# Editing a minibinder against a DTX3L-like ubiquitin ligase

The target is E3 ubiquitin-protein ligase DTX3L-like isoform X1 from Styela clava.

Target sequence: MMRQQSQEMEDTKKENKELKQKIKEFPSSSKVASSGLGIIHQQPPDGRMSVKTLDQSLPGYGELYTFVITYSFPAGSLNGVSYEAKEFTEYLPAVGYFKNMLTKAFNAGLLFKIQIIKSNRGEIIWNDEIPHKTNKYGGPENNGYPDDGHSKKLREALMAKLKLAGIRL

Starting binder sequence: MSRLIEEAPNMSEEQRKEIAKELIARAKGKDISGKYKNFFELIQADAEMGASSDDFDLYADALLKIIQ

In silico complex, binder last:
Amino acid sequence: MMRQQSQEMEDTKKENKELKQKIKEFPSSSKVASSGLGIIHQQPPDGRMSVKTLDQSLPGYGELYTFVITYSFPAGSLNGVSYEAKEFTEYLPAVGYFKNMLTKAFNAGLLFKIQIIKSNRGEIIWNDEIPHKTNKYGGPENNGYPDDGHSKKLREALMAKLKLAGIRL
Amino acid sequence: MSRLIEEAPNMSEEQRKEIAKELIARAKGKDISGKYKNFFELIQADAEMGASSDDFDLYADALLKIIQ
Repeated sequence: MMRQQSQEMEDTKKENKELKQKIKEFPSSSKVASSGLGIIHQQPPDGRMSVKTLDQSLPGYGELYTFVITYSFPAGSLNGVSYEAKEFTEYLPAVGYFKNMLTKAFNAGLLFKIQIIKSNRGEIIWNDEIPHKTNKYGGPENNGYPDDGHSKKLREALMAKLKLAGIRL
Repeated sequence: MSRLIEEAPNMSEEQRKEIAKELIARAKGKDISGKYKNFFELIQADAEMGASSDDFDLYADALLKIIQ
């Protein structure tokens, strides 16, 4: 029923440019759904995590400051699959136990993986078993705050991943 | 209250947990509208997990601002 994710029907932009239509070296083997190409379940090496504190509060967190957490990966390859450099940012209220758990999970390689997009090319992606707020505002529909229950989900996901990896808090 | 916070660096983990519980309870009593519900949830979880003295100082100051 559903290869909706592998179809980009309504998005053809018309035709626009690059129309791709003249790009017929992209053969009939249309882009399959992302799940059809597989995942490398390993975080790329050589990433770096940094934390910056903003002196404003996220909606729902009153008087707390905000952590802005940035994860930066250089370009590289893993298992014959190359990937471009990429940077990710998320937002959390400035409470140390989340920072500590995320630091341990990042150092243990638990926060990211690689989506294969061609036989030798991949894209670094979040490990979606762990929720992340990539926006400060706009609520759950904008992947932002406020979001009742987010802190509980994040705590449970991180504790579960760290426990399975044998990492003590 | 400020005396409790001034003594936080010299306290045991169990003492910090007890003070955090008291501060949270008092701050909840001031938050009639429920404006700080997510903040209290987060701080309660941190206190139950054994907040470090650095983390304790950070959120204890925030709780005191709500109480005052």

All structures and changes in binding described here are computed predictions, and none has been checked by experiment.

## Phe39 to Met

Binder Phe39, in helix 3, becomes Met. The starting design cannot be placed reliably on the target, so the old ring has no assignable contacts. The variant comes out far ahead in the prediction and becomes the reference, the design that further edits build on. Met39 rests against Tyr61 and Leu64 in a target loop. A flexible hydrophobic chain may fit this loop more easily than a rigid ring.

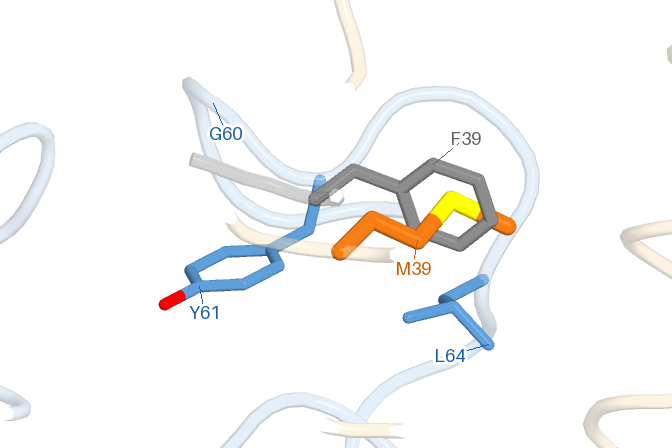
Phe39 to Met, with the old side chain in gray, the new one in orange, and target Gly60, Tyr61 and Leu64 in blue. The close-ups each come from a single predicted structure, whose polar contacts are dashed; a bond that most other predictions lack is treated as absent in the text.

## Ala45 to Glu

Binder Ala45, which touches target Tyr97 from helix 3, becomes Glu. The predicted effect is negative, and the reference stands. Glu45 hydrogen-bonds to target Tyr97 and forms a salt bridge with target Arg155. Binder Met39 and Leu42 gain loop contacts, but binder Tyr59 leaves target Val95. In this background, the new polar bonds may not repay that loss and the cost of stripping water from a charge.

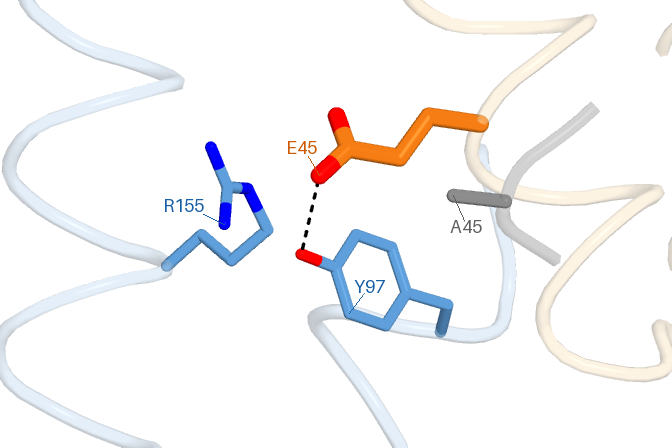
Ala45 to Glu, with target Tyr97 and Arg155.

## Asp46 to His and Leu58 to Asn

Binder Asp46 becomes His and Leu58 becomes Asn. From helix 3, Asp46 lies against target Val95, Gly96 and Tyr97, hydrogen-bonding to the Tyr97 backbone; from helix 4, Leu58 touches target Phe67. The pair is computed to be strongly unfavorable and is dropped.

The binder shifts, leaving His46 without a lasting partner and Asn58 only grazing target Leu64. Contacts appear at target Glu63 and Asp148, while others vanish at target Tyr97 and Lys99. Losing either the backbone bond or the hydrophobic leucine could be responsible.

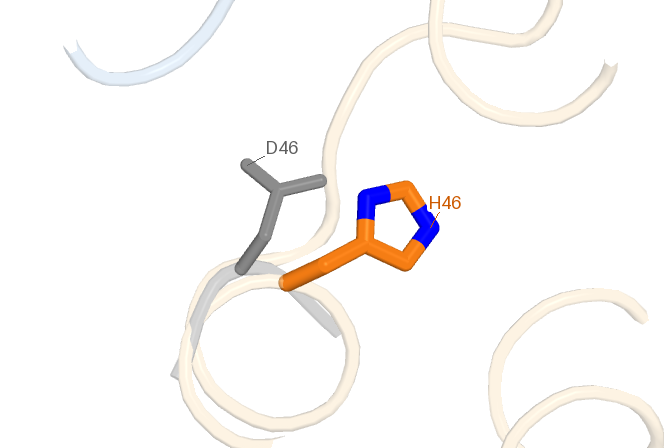
Asp46 to His, with the old binder overlaid on the new pose and no target residue near enough to draw.

## Asp55 to Glu and Ala62 to Lys

In binder helix 4, Asp55 becomes Glu and Ala62 becomes Lys. The aspartate touches target Gly96 and pairs with target Lys99, while the alanine meets target Glu63 and Leu64. This variant is inferior by the score and is set aside.

Glu55 keeps the salt bridge and reaches target Phe67 and Val95. Lys62 lies against target Glu63 and Tyr65. However, binder Leu58 loses target Phe67 and binder Lys65 loses target Glu63, suggesting that the longer side chains displace their neighbors.

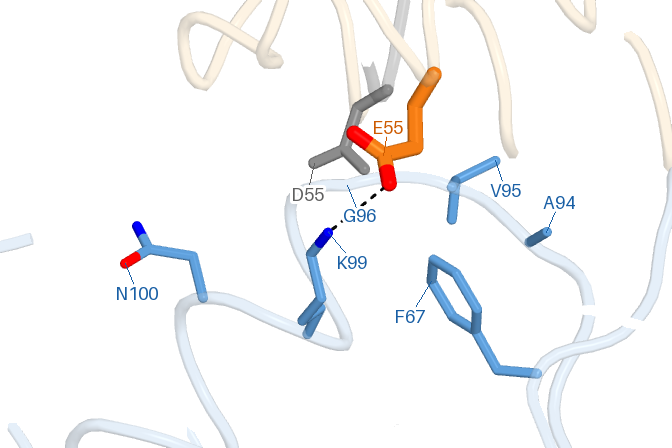
Asp55 to Glu, with target residues including Phe67, Val95, Gly96 and Lys99.

## Tyr59 to Leu

Binder Tyr59, resting on target Val95 from helix 4, becomes Leu. The edit is predicted to be harmful, so Tyr stays. Leu59 only brushes target Leu64, and despite some gains at target Tyr61 and Glu63, contacts with target Gly96 and Tyr97 are lost. Leucine may lack the reach or the polar tip needed here.

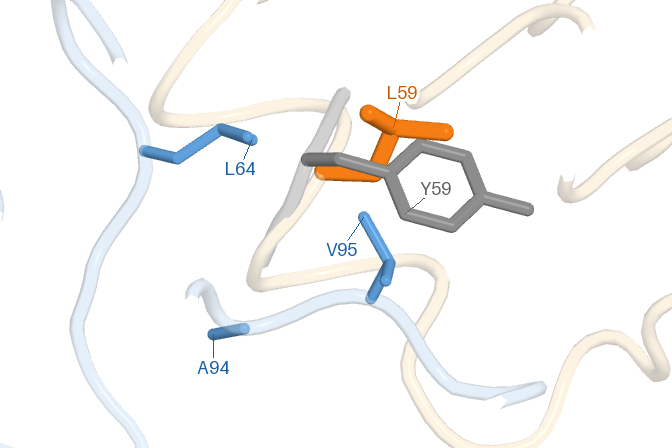
Tyr59 to Leu, with target Leu64, Ala94 and Val95.

## Asp55 to Met and Ala62 to Ser

Binder Asp55, which touches target Gly96 and pairs with target Lys99, becomes Met. Binder Ala62, against target Glu63 and Leu64, becomes Ser. Together the edits are computed to be favorable, and both enter the reference.

Met55 gives up the salt bridge and spreads across target Phe67, Ala94, Val95 and Gly96, while Ser62 hydrogen-bonds to the backbone of target Glu63. Helix 3 gains contacts with the loop around target Gly62 and loses some at target Tyr97 and Phe98. Covering a nonpolar patch and satisfying a backbone group could both help, but their shares cannot be separated.

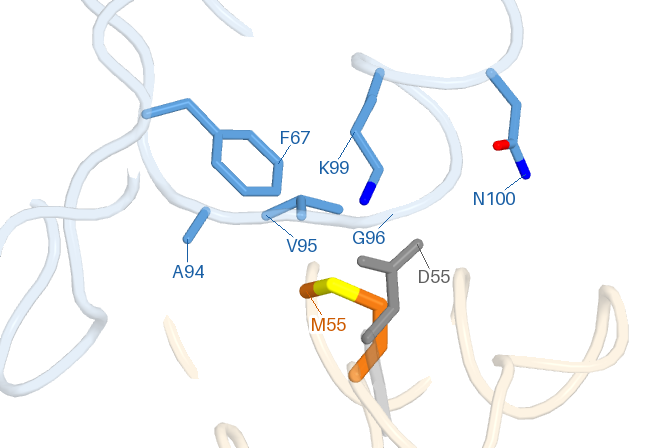
Asp55 to Met, with target residues including Phe67, Ala94, Val95 and Gly96.

## Asn38 to Ile, Ala45 to Glu and Asp54 to Glu

Binder Asn38 becomes Ile, Ala45 becomes Glu and Asp54 becomes Glu. In helix 3, Asn38 touches target Tyr61 and hydrogen-bonds to the backbone of target Gly60, while Ala45 now only grazes target Tyr97. Asp54, in helix 4, has no lasting target partner. The predicted effect is positive, and this variant becomes the reference.

Ile38 loses the hydrogen bond but offers a nonpolar surface to the ring of target Tyr61. Glu45 again bonds to target Tyr97 and Arg155, and Glu54 stays off the interface. Since Ala45 to Glu alone comes out behind in the earlier background, either its value depends on its surroundings or the accompanying edits outweigh it.

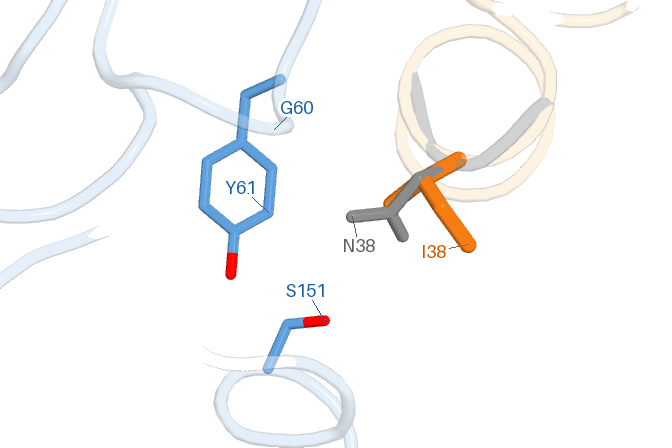
Asn38 to Ile, with target Gly60, Tyr61 and Ser151.

## Met1 to Leu

Binder Met1, at the start of the chain and without a persistent target contact, becomes Leu. The variant comes out far behind in the prediction and is discarded. It has no dependable placement on the target, a result the contacts do not explain.

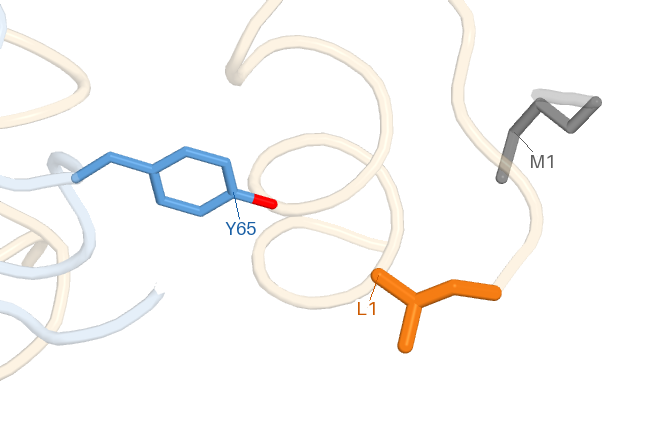
Met1 to Leu, overlaid on the reference pose, with target Tyr65.

## Phe56 to Leu

Binder Phe56 becomes Leu, at a helix 4 position that does not engage the target. The edit is predicted to be harmless but brings no clear gain, so Phe stays. Leu56 is also off the interface, which probably explains the tolerance, although binder Met55 slips off target Ala94.

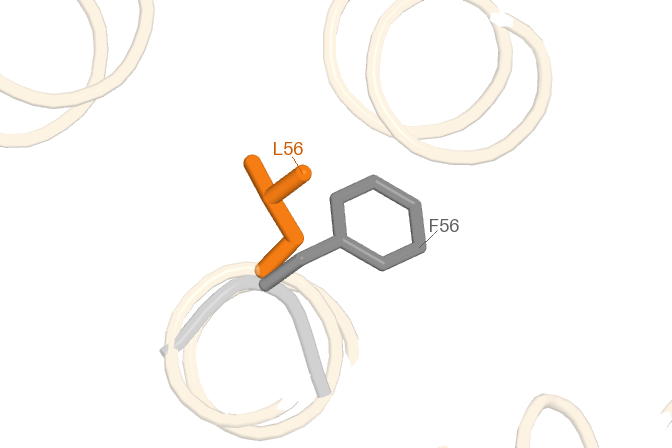
Phe56 to Leu, with no target residue within drawing range.

## Ser12 to Thr, Glu13 to Val and Gly34 to Ile

Binder loop residues Ser12 and Gly34 become Thr and Ile, and Glu13 in helix 2 becomes Val. None of the old residues holds a target contact. The predicted effect is strongly negative, and the edits are dropped. No reliable complex emerges. These beta-branched side chains restrict the backbone and might disturb the binder's fold, but no single edit can be blamed.

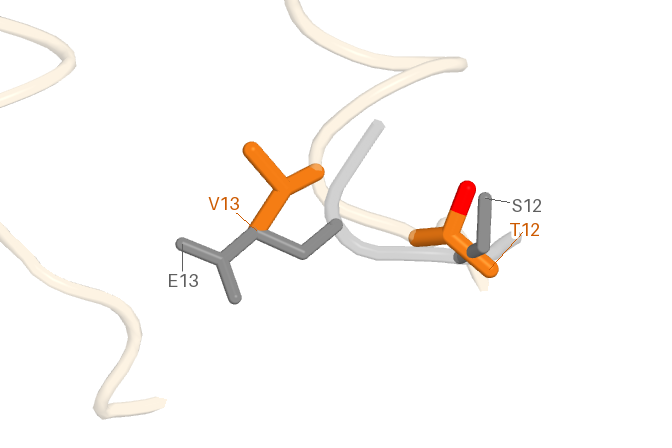
Ser12 to Thr and Glu13 to Val, overlaid on the reference pose, with no target residue nearby.

## Tyr59 to Phe

Binder Tyr59 becomes Phe. In the current reference, its ring touches target Leu64 and Val95, and it hydrogen-bonds to the backbone of target Gly96. The edit is computed to be highly unfavorable and is not kept. The binder's position becomes uncertain. Because only the hydroxyl is removed, the backbone bond probably matters in a way that ring packing cannot replace.

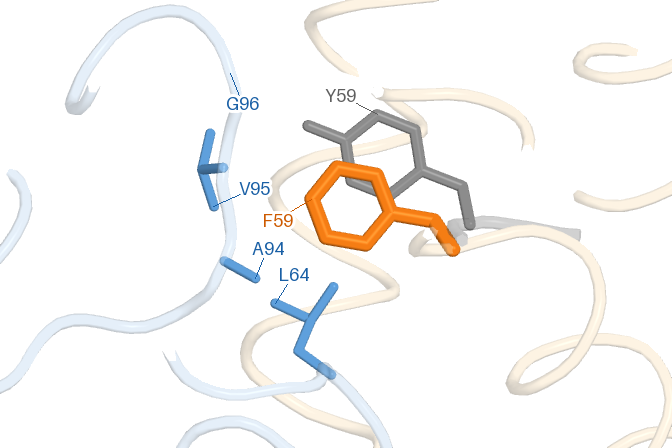
Tyr59 to Phe, overlaid on the reference pose, with target Leu64, Ala94, Val95 and Gly96.

## Tyr59 to Lys

Lys replaces binder Tyr59, the partner of target Leu64, Val95 and Gly96. By the score this variant is far inferior, and the reference is unchanged. No trustworthy pose is found. Lysine can donate hydrogen bonds, but it would bring a flexible, charged chain between nonpolar residues. Taken with Leu and Phe, this suggests that the site needs both ring and hydroxyl.

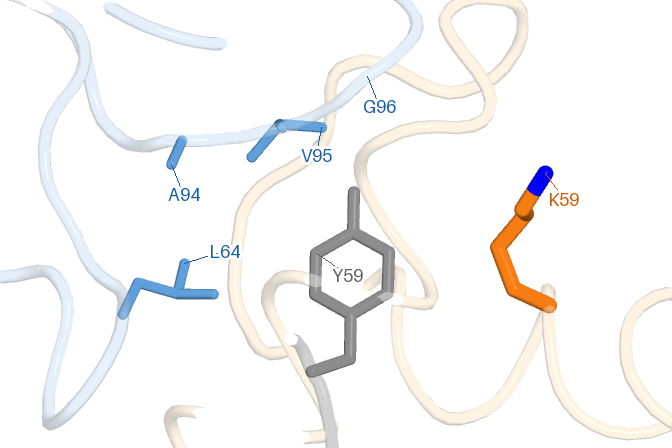
Tyr59 to Lys, overlaid on the reference pose, with target Leu64, Ala94, Val95 and Gly96.

## Glu45 to Leu and Asp46 to His

Binder Glu45, bonded to target Tyr97 and Arg155, becomes Leu. Binder Asp46, which now hydrogen-bonds to the backbone of target Gly96 and Tyr97, becomes His. The pair is predicted to be very harmful and is rejected. The complex is too uncertain to show new contacts. Removing both carboxylates probably dismantles a polar anchor, though neither edit is isolated.

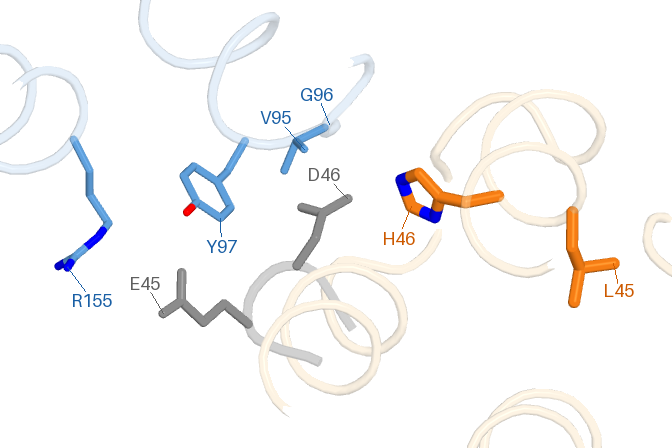
Asp46 to His and Glu45 to Leu, overlaid on the reference pose, with target Val95, Gly96, Tyr97 and Arg155.

## Tyr36 to Phe and Glu45 to Phe

Phe replaces both binder Tyr36, a loop residue against target Gly62, and binder Glu45, the partner of target Tyr97 and Arg155. The variant falls far behind in the prediction, and neither edit is kept. It has no well-defined pose. Phe45 can supply neither glutamate's hydrogen bond nor its salt bridge, a plausible cause, although losing the Tyr36 hydroxyl may contribute.

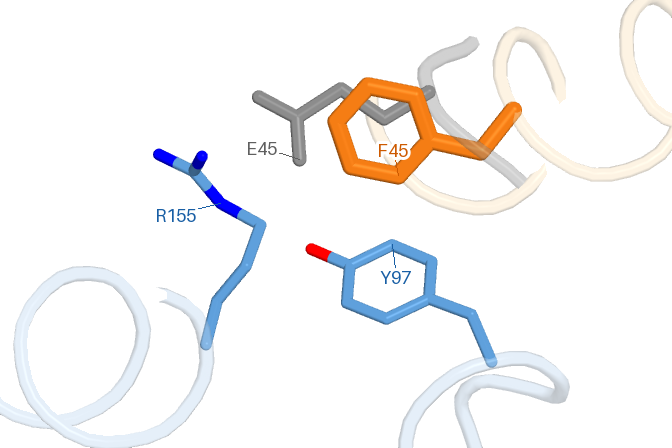
Glu45 to Phe, overlaid on the reference pose, with target Tyr97 and Arg155.

## Lys65 to Gly

Binder Lys65, lying against target Glu63 from helix 4, becomes Gly. The predicted effect is large and negative, so Lys stays. Gly65 holds no target contact; binder Met55 also loses target Ala94, and binder Tyr59 loses target Val95. Glycine favors helices poorly, so it may loosen helix 4 as well as remove a contact.

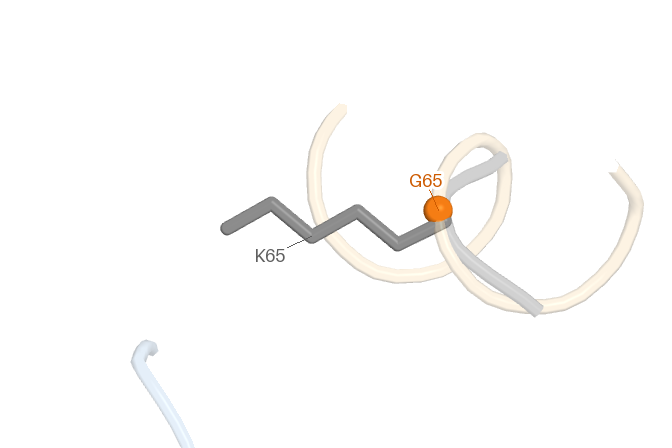
Lys65 to Gly, with the old binder overlaid on the new pose and no target residue near enough to draw.

## Met39 to Asp

Binder Met39, nestled against target Gly62, Glu63 and Leu64, becomes Asp. This is computed to be very unfavorable, and Met is retained. The binder can no longer be placed with confidence. A short, charged side chain would probably cover target Leu64 poorly and could be repelled by target Glu63.

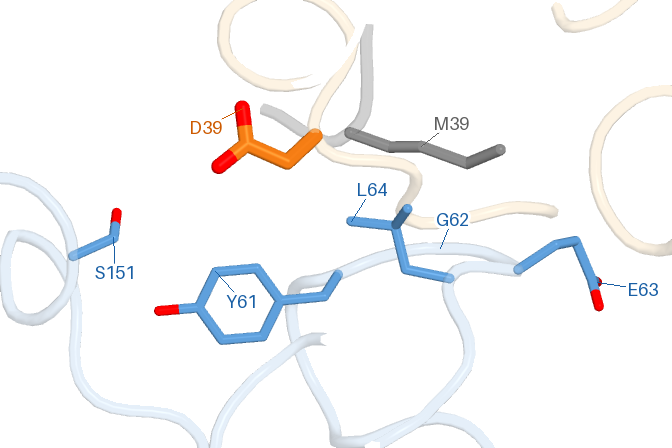
Met39 to Asp, overlaid on the reference pose, with target Tyr61, Gly62, Glu63, Leu64 and Ser151.

## Ala8 to Asn and Ala47 to Ile

Binder Ala8, in a loop, becomes Asn, and Ala47, in helix 3, becomes Ile. Neither alanine engages the target. The variant comes out about level in the prediction, and the reference stands. The new side chains also stay off the interface, apparently where there is room for them.

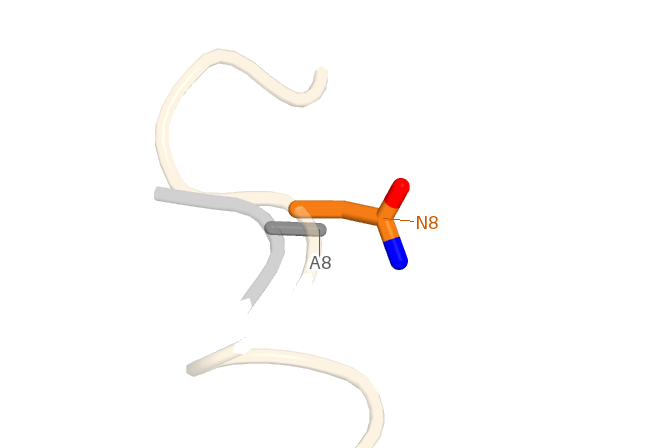
Ala8 to Asn, with no target residue within drawing range.

## Tyr36 to Leu and Asp61 to Ser

Binder Tyr36, against target Gly62, becomes Leu. Binder Asp61, which skims target Tyr65 from helix 4, becomes Ser. The predicted effect is roughly neutral, and the edits are not carried forward. Leu36 only grazes target Gly62, Ser61 settles against target Tyr65, and binder Met55 loses target Ala94. These changes may cancel or may each matter little.

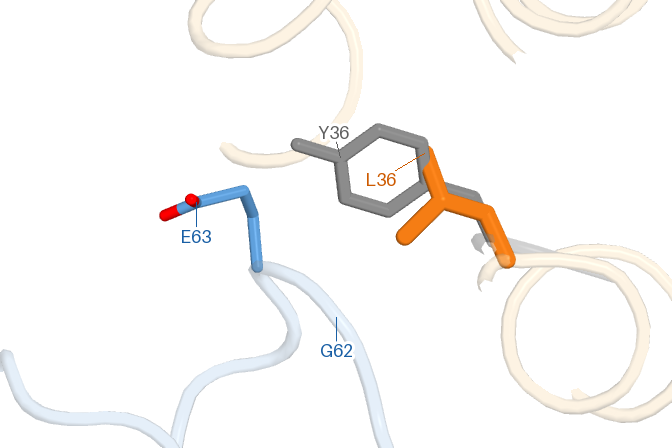
Tyr36 to Leu, with target Gly62 and Glu63.

## Glu45 to Tyr

Tyr replaces binder Glu45, which hydrogen-bonds to target Tyr97 and pairs with target Arg155. The edit is predicted to be severely harmful and is dropped. No credible pose remains. This single edit shows that the position matters in the current reference, probably because a bulky neutral ring fits poorly or cannot replace the charge pair.

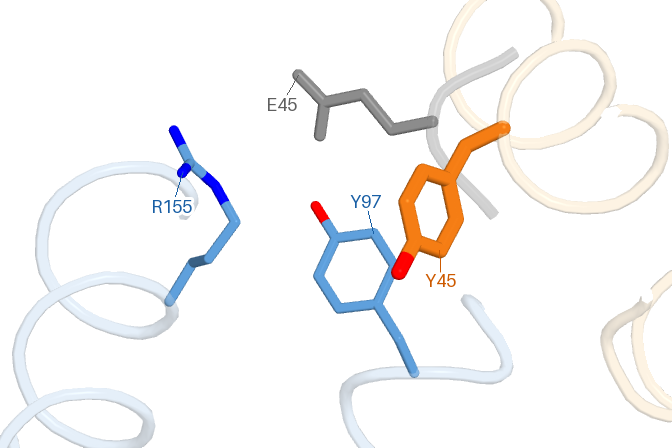
Glu45 to Tyr, overlaid on the reference pose, with target Tyr97 and Arg155.

## The resulting design and what the target wants

The best design is the reference established by the seventh variant, which comes out far ahead of the start in the prediction and has a confidently modelled interface. It carries Asn38 to Ile, Phe39 to Met, Ala45 to Glu, Asp54 to Glu, Asp55 to Met and Ala62 to Ser.

Final binder sequence: MSRLIEEAPNMSEEQRKEIAKELIARAKGKDISGKYKIMFELIQEDAEMGASSEMFDLYADSLLKIIQ

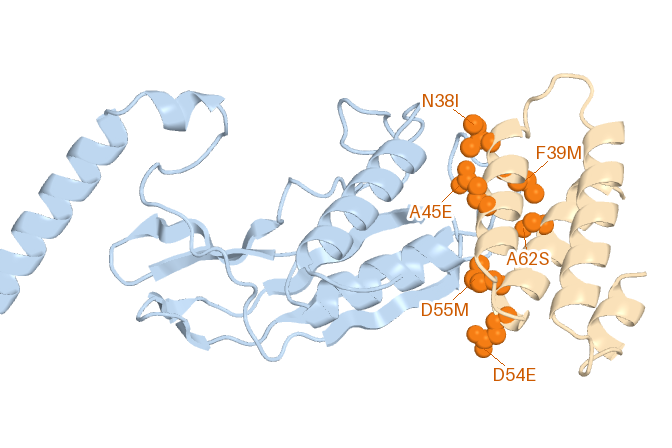
The final complex, with the target pale blue, the binder pale orange and side chains that differ from the start as orange spheres.

The predictions favor a binder whose helices 3 and 4 lay nonpolar side chains over the target loops around Tyr61, Leu64 and Val95. The clearest case is binder position 39, where flexible, hydrophobic Met is much preferred to Phe or Asp, with binder Ile38, Leu42 and Ile43 alongside. Binder Met55 over target Phe67 and Val95 is favored together with a small, hydrogen-bonding Ser62, though the evidence covers only the pair.

They also favor precisely placed polar groups. Binder Tyr59 appears to need both its ring and the hydroxyl that reaches the backbone of target Gly96. Binder Asp46 bonds to the same stretch of backbone, although it is only ever edited alongside another residue. Binder Glu45 suits target Tyr97 and Arg155 in the final setting, but is no gain on its own in the earlier one.

The predictions argue against aromatic residues at binder position 45, combinations containing His46, Leu, Phe or Lys at position 59, and Gly in place of Lys65. Binder positions 8, 36, 47, 56 and 61 tolerate some change. Positions without target contacts still call for care, since edits at Met1, and jointly at Ser12, Glu13 and Gly34, are computed to be strongly unfavorable.